Minibinder variants against an RCK N-terminal domain-containing protein

The target was an RCK N-terminal domain-containing protein from Oceanospirillales.

Target sequence: MLSWLSRFKKEEIKKLIVIDIGYNSHHLSKALLEIGHYQIVAYIDEEPWNHLNLMNGAKIHYPSELLALAEKNDVDGVLKFEGEGWQPDDDCLAALAHLNIGYMALLKDLNIDEQINSVVQRLSSGG

Starting binder sequence: DVLDDYLSPEGVARLRLLSREEKQSYIYWLQSMLRELQNALRQNQSGSPRIIRLRRLVNAKIRKVRRLIAILRE

Folding the sequences together gives this model.
């Protein structure tokens, strides 16, 4: 009887914020969107000329907006490549942890499949 | 500005060594940035001093993006 209800289980969409709008962030986030289990809520960038512009269909916001956007949208994870873009301070990282939001520091030296696996594993275990 | 890193002599040399597929991936990224920068100009046309300064900065960025695309297409 209940087995057909399990066939209508909604696939969970993981909601992400991506720090930086450089090539590595764009390339990985585009790949995650193409998989179809991810949504980019926002990108984070410091420059005022990028504010509210689009990247991969999501708006670019200031670092000061990160925590509010993450809480408002029930964000599952924040992605950042090490050494690229605005670096959250310890208070910001602690606030993300308090909200049970996974912070993922990514390595640009890994190939795209390894980067994707990194995100998948982190969100599965933290989730 | 991250684009200045790519436009440095070292950055250009690294871009020129990319595979054809990698170059196309970079061009896709730069073209999406170019479209949004051009949209920002269309949406911000007032003569206010703030908007004039914004447009100047955006146009400078557009020139850098176009230069990088040209390098990748060499």

Nothing was measured in a lab: the structures were predicted, and each effect was judged from how a model rated the interface.

Trial 1 made the edit L57I in binder helix 4, giving a better predicted binder than the start, and it became the current lead. Both side chains lay against target W49. Nearby, binder K61 gained contact with that tryptophan while binder L54 lost it, so the benefit may have come from a shift in how the helix met the ring.

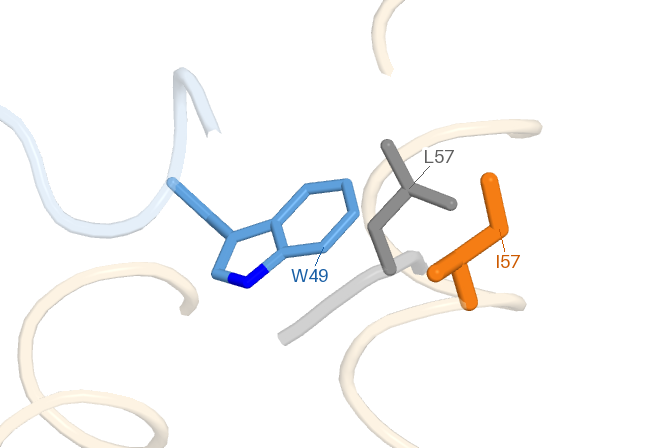
L57I beside target W49, with the old side chain gray, the new one orange and the target's residues blue. In every panel, a dashed line is a polar contact in that particular model; the text goes by what most predictions agree on, which may be fewer bonds.

Trial 2, I57V, left predicted binding about the same, and the current lead kept I57. Valine still reached target W49, which suggested that isoleucine's extra carbon added little.

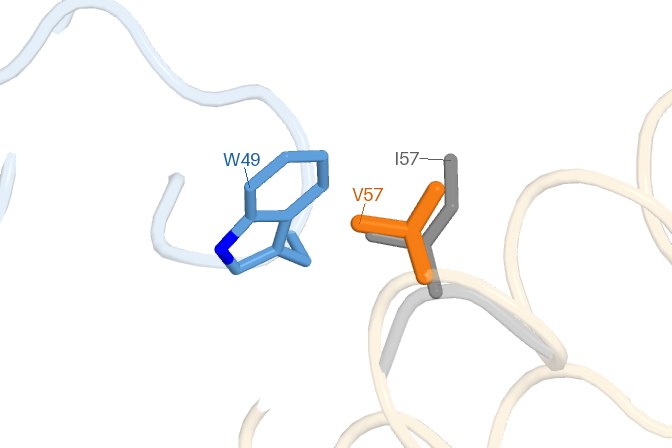
I57V with target W49.

Trial 3 put A40L into helix 3. The variant was a far poorer predicted binder and was dropped. Alanine had only grazed target N53, and with leucine the model could not place the binder reliably. A bulkier side chain probably lacked room there.

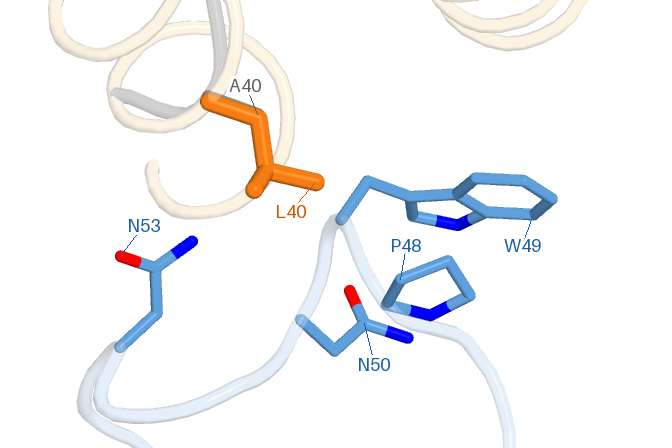
A40L laid onto the earlier design's pose, with target P48, W49, N50 and N53.

In trial 4, W29L in helix 3 also gave a far poorer predicted binder, so W29 stayed. The tryptophan had hydrogen-bonded to the backbone of target I21 and rested against target G22, Y23 and H26. The variant had no dependable binding geometry, plausibly because leucine offers neither the broad ring nor its hydrogen-bond donor.

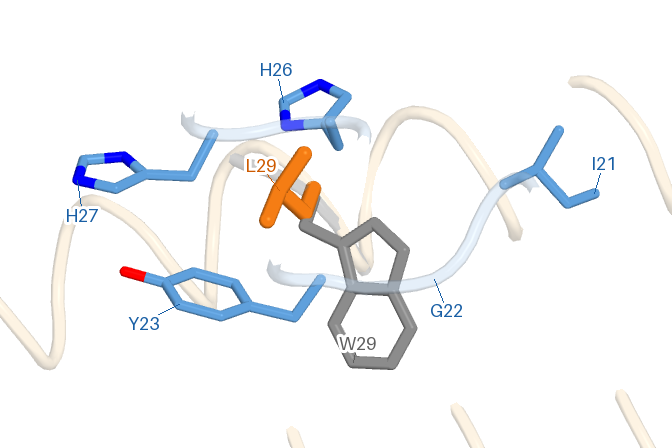
W29L laid onto the earlier design's pose, with target I21, G22, Y23, H26 and H27.

Trial 5 tried L54M in helix 4, and the result, a better predicted binder, became the current lead. Binder L54 had no lasting contact with the target at this stage, whereas methionine reached target W49. Its longer, flexible side chain likely bridged the gap to the ring.

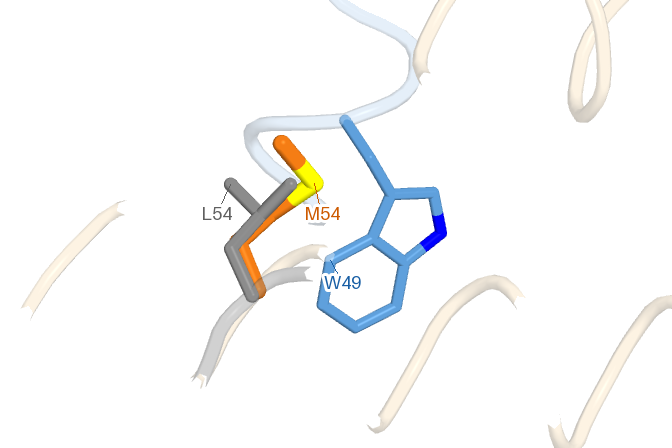
L54M with target W49.

Trial 6, Y6R in helix 1, produced a far poorer predicted binder and was discarded. The tyrosine had merely brushed target Y23, yet the variant could not be positioned with confidence. So faint a contact did not explain so large a loss; the ring may have supported the binder's own fold.

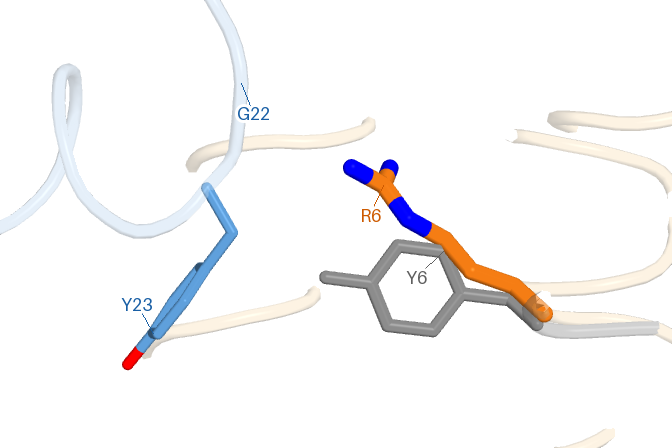
Y6R laid onto the earlier design's pose, with target G22 and Y23.

With Y26M in helix 3, trial 7 yielded a poorer predicted binder, and Y26 was retained. Tyrosine and methionine both touched target Y23, but a flexible chain may have been a weaker partner for it than a flat ring bearing a polar group.

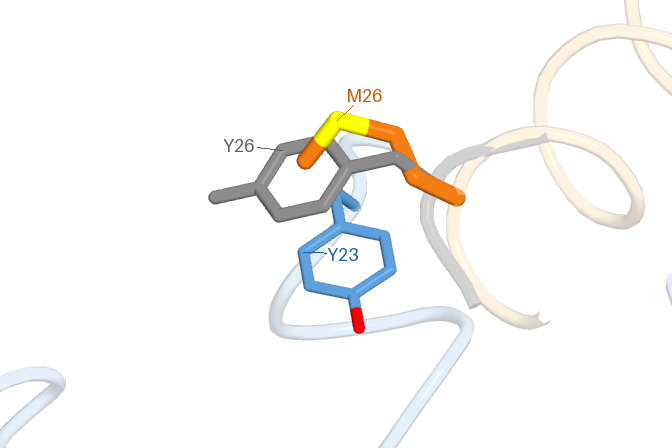
Y26M with target Y23.

Trial 8 combined S25A and Y28D in helix 3. The pair made a better predicted binder, and both edits entered the current lead. Alanine sat against target Y23 as serine had. Binder Y28 had by then only skimmed target H26, while the negatively charged D28 formed a salt bridge with target K30. That charge pair was a plausible contributor, but neither edit was tested alone, so the gain belonged to the two together.

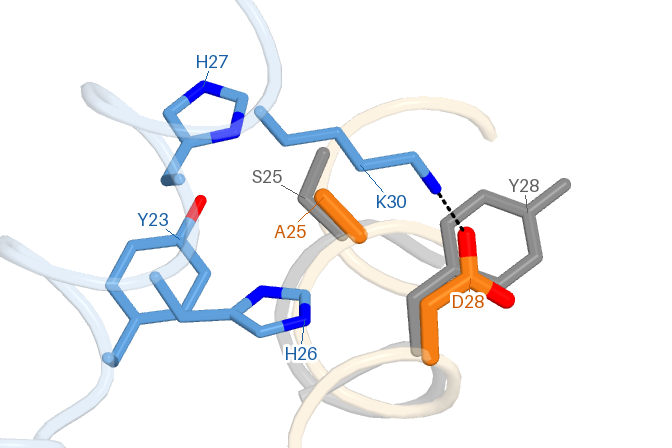
S25A and Y28D with target Y23, H26, H27 and K30.

Trial 9 repeated Y26M on this new background and again gave a poorer predicted binder, leaving the current lead unchanged. Methionine still met target Y23, so simply keeping that contact appeared insufficient.

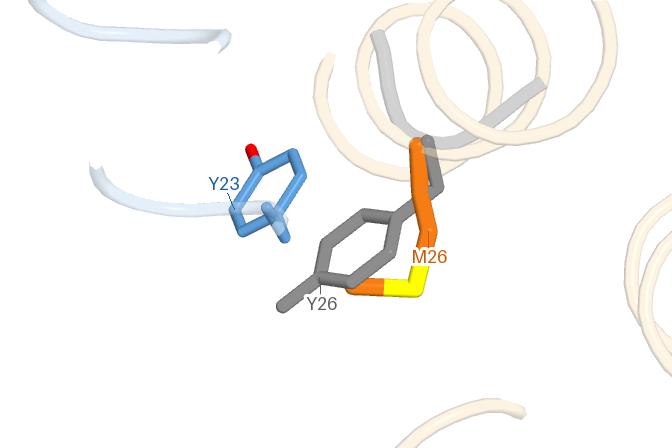
Y26M in trial 9, with target Y23.

Trial 10 tested Y26F, which was also a poorer predicted binder and was set aside. Phenylalanine stayed against target Y23, but farther along the helix binder E36 lost both its packing against target L54 and its hydrogen bond to that residue's backbone. Since only a hydroxyl had been removed, that polar group may have helped to seat the helix.

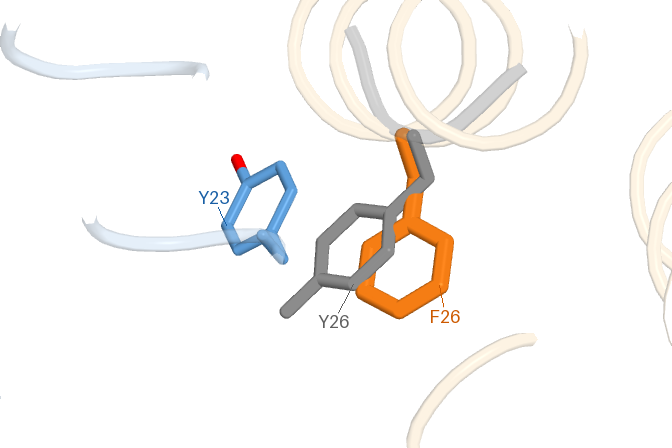
Y26F with target Y23.

In trial 11, A25F made the design a far poorer predicted binder, and alanine was kept. A25 had lain against target Y23, while the phenylalanine variant found no convincing placement. Serine and alanine had both fitted here, so the space was probably too tight for a ring.

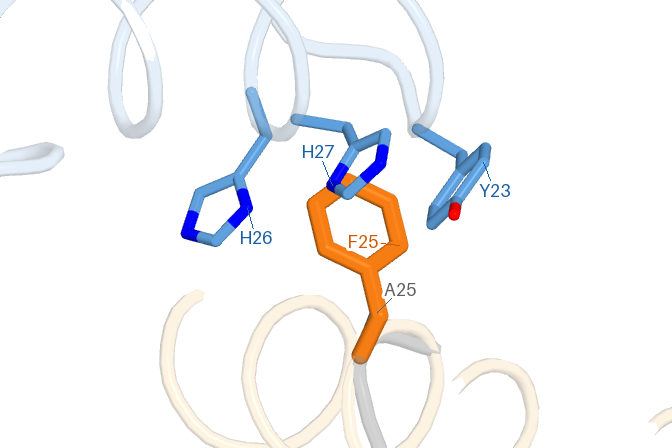
A25F laid onto the earlier design's pose, with target Y23, H26 and H27.

Trial 12 introduced V58F in helix 4, giving a far poorer predicted binder that was not carried forward. Phenylalanine touched target W49 as valine had, but binder K61 came off that ring. Target N53 also lost a backbone hydrogen bond with binder E36 and a hydrogen bond with binder N39. The added bulk may have levered the binder away from this patch.

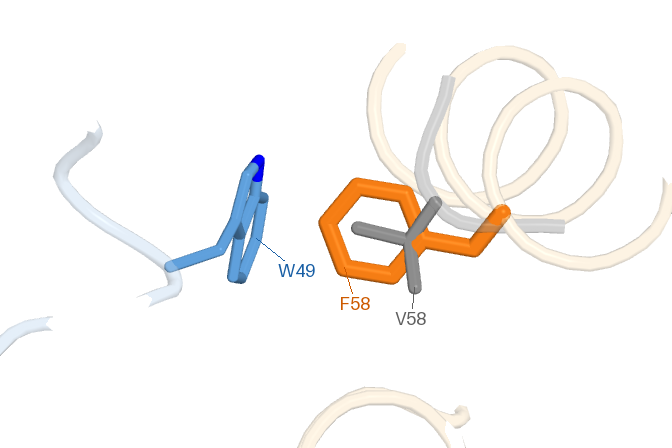
V58F with target W49.

Trial 13 introduced E36I in helix 3, giving a far better predicted binder that became the current lead. Glutamate had packed against target N53 and L54, with a hydrogen bond involving backbone at each. Isoleucine gave up those bonds but kept the packing and extended it to target N50 and M55, and binder M33 gained contact with target I21. Covering this partly hydrophobic surface with a nonpolar side chain, without the cost of pulling a charge out of water, seemed to outweigh the lost bonds.

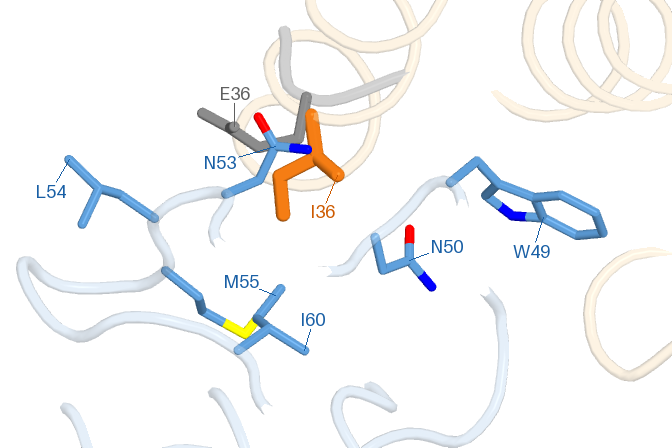
E36I with target W49, N50, N53, L54, M55 and I60.

The trial 14 edit, I57Y, made neither a better nor a poorer predicted binder, so I57 remained. Tyrosine held the contact with target W49, although binder K61 lost its own. Taken with the valine result, this suggested that position 57 accepted a range of sizes; the contacts did not fully explain why leucine had fared less well.

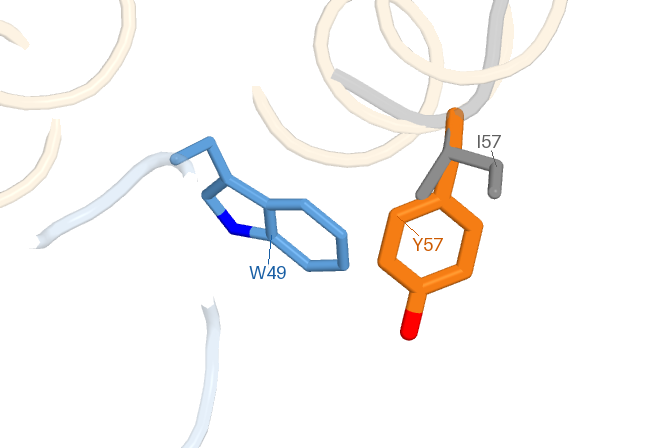
I57Y with target W49.

Trial 15 paired Y6F in helix 1 with R73L in helix 4. Predicted binding was essentially unchanged, and neither edit was kept. F6 lost the tyrosine's faint touch on target Y23, and position 73 had no consistent target contact before or after. Set against Y6R, this hinted that the ring at position 6 mattered more than its hydroxyl.

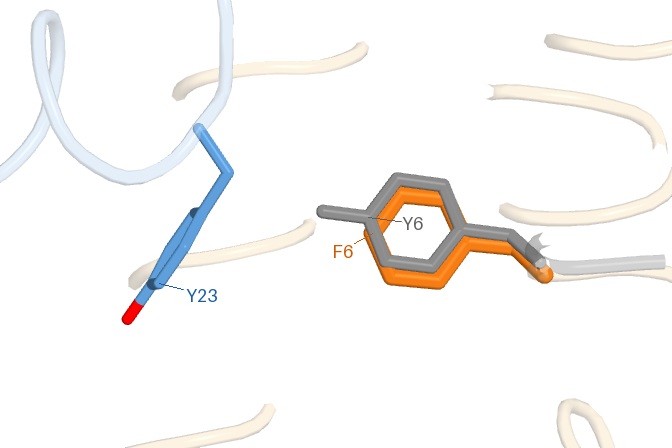
Y6F with target Y23.

Trial 16, Y26H, gave a comparable predicted binder, and the current lead kept its tyrosine. Histidine likewise rested on target Y23. It shares with tyrosine an aromatic ring and a hydrogen-bonding group, a combination that methionine and phenylalanine lack. That could account for the pattern at this position, although no hydrogen bond from it to the target was seen.

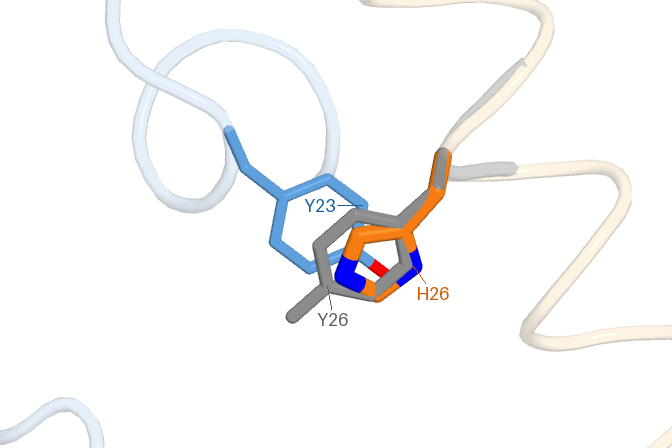
Y26H with target Y23.

In trial 17, I36Y resulted in a poorer predicted binder, and I36 stayed. Tyrosine kept the contacts with target N50, N53 and M55 and reached target I21 and I60, but it lost target L54, and binder M33 no longer met target I21. The larger ring may have displaced M33 and fitted less snugly despite its longer reach.

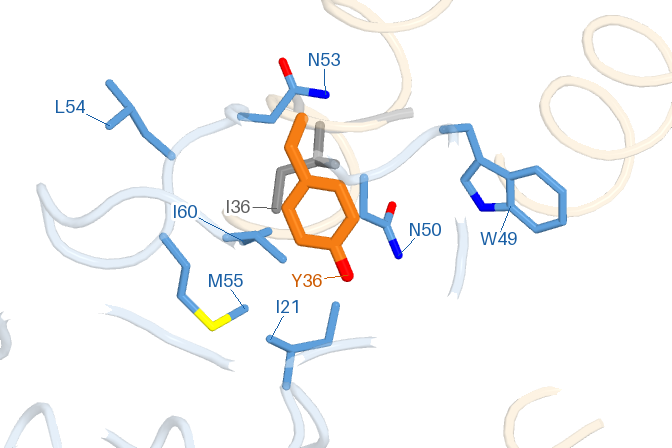
I36Y with target I21, W49, N50, N53, L54, M55 and I60.

The best design overall came from trial 13 and carried S25A, Y28D, E36I, L54M and L57I. It was a far better predicted binder than the start, with a confidently modelled interface.

Final binder sequence: DVLDDYLSPEGVARLRLLSREEKQAYIDWLQSMLRILQNALRQNQSGSPRIIRMRRIVNAKIRKVRRLIAILRE

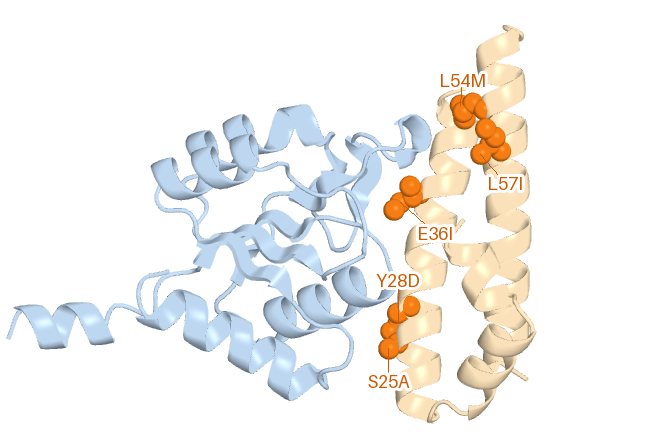
The whole final complex, with the target pale blue, the binder pale orange and the side chains that differ from the start as orange spheres.

The predictions favored a binder whose helix 3 fitted closely around target Y23. That meant a small residue at binder position 25, a polar aromatic such as tyrosine or histidine at 26, and tryptophan at 29 to cover target G22, Y23 and H26 and bond to the backbone of target I21. Aspartate at 28, favored together with alanine at 25, paired with target K30. Farther along, the largest gain came from a branched, nonpolar isoleucine at 36 against target N50, N53, L54 and M55, flanked by binder M33 on target I21 and binder N39 hydrogen-bonded to target N53.

Target W49 was the other anchor, surrounded by binder A40, M54, I57, V58 and K61. Here the predictions favored methionine's reach at 54 and compact side chains at 40 and 58, while 57 accepted isoleucine, valine or tyrosine. They weighed most heavily against added bulk at 25, 40 or 58, leucine in place of W29, and arginine in place of the ring at 6. Methionine or phenylalanine at 26, and glutamate or tyrosine in place of isoleucine at 36, were also disfavored.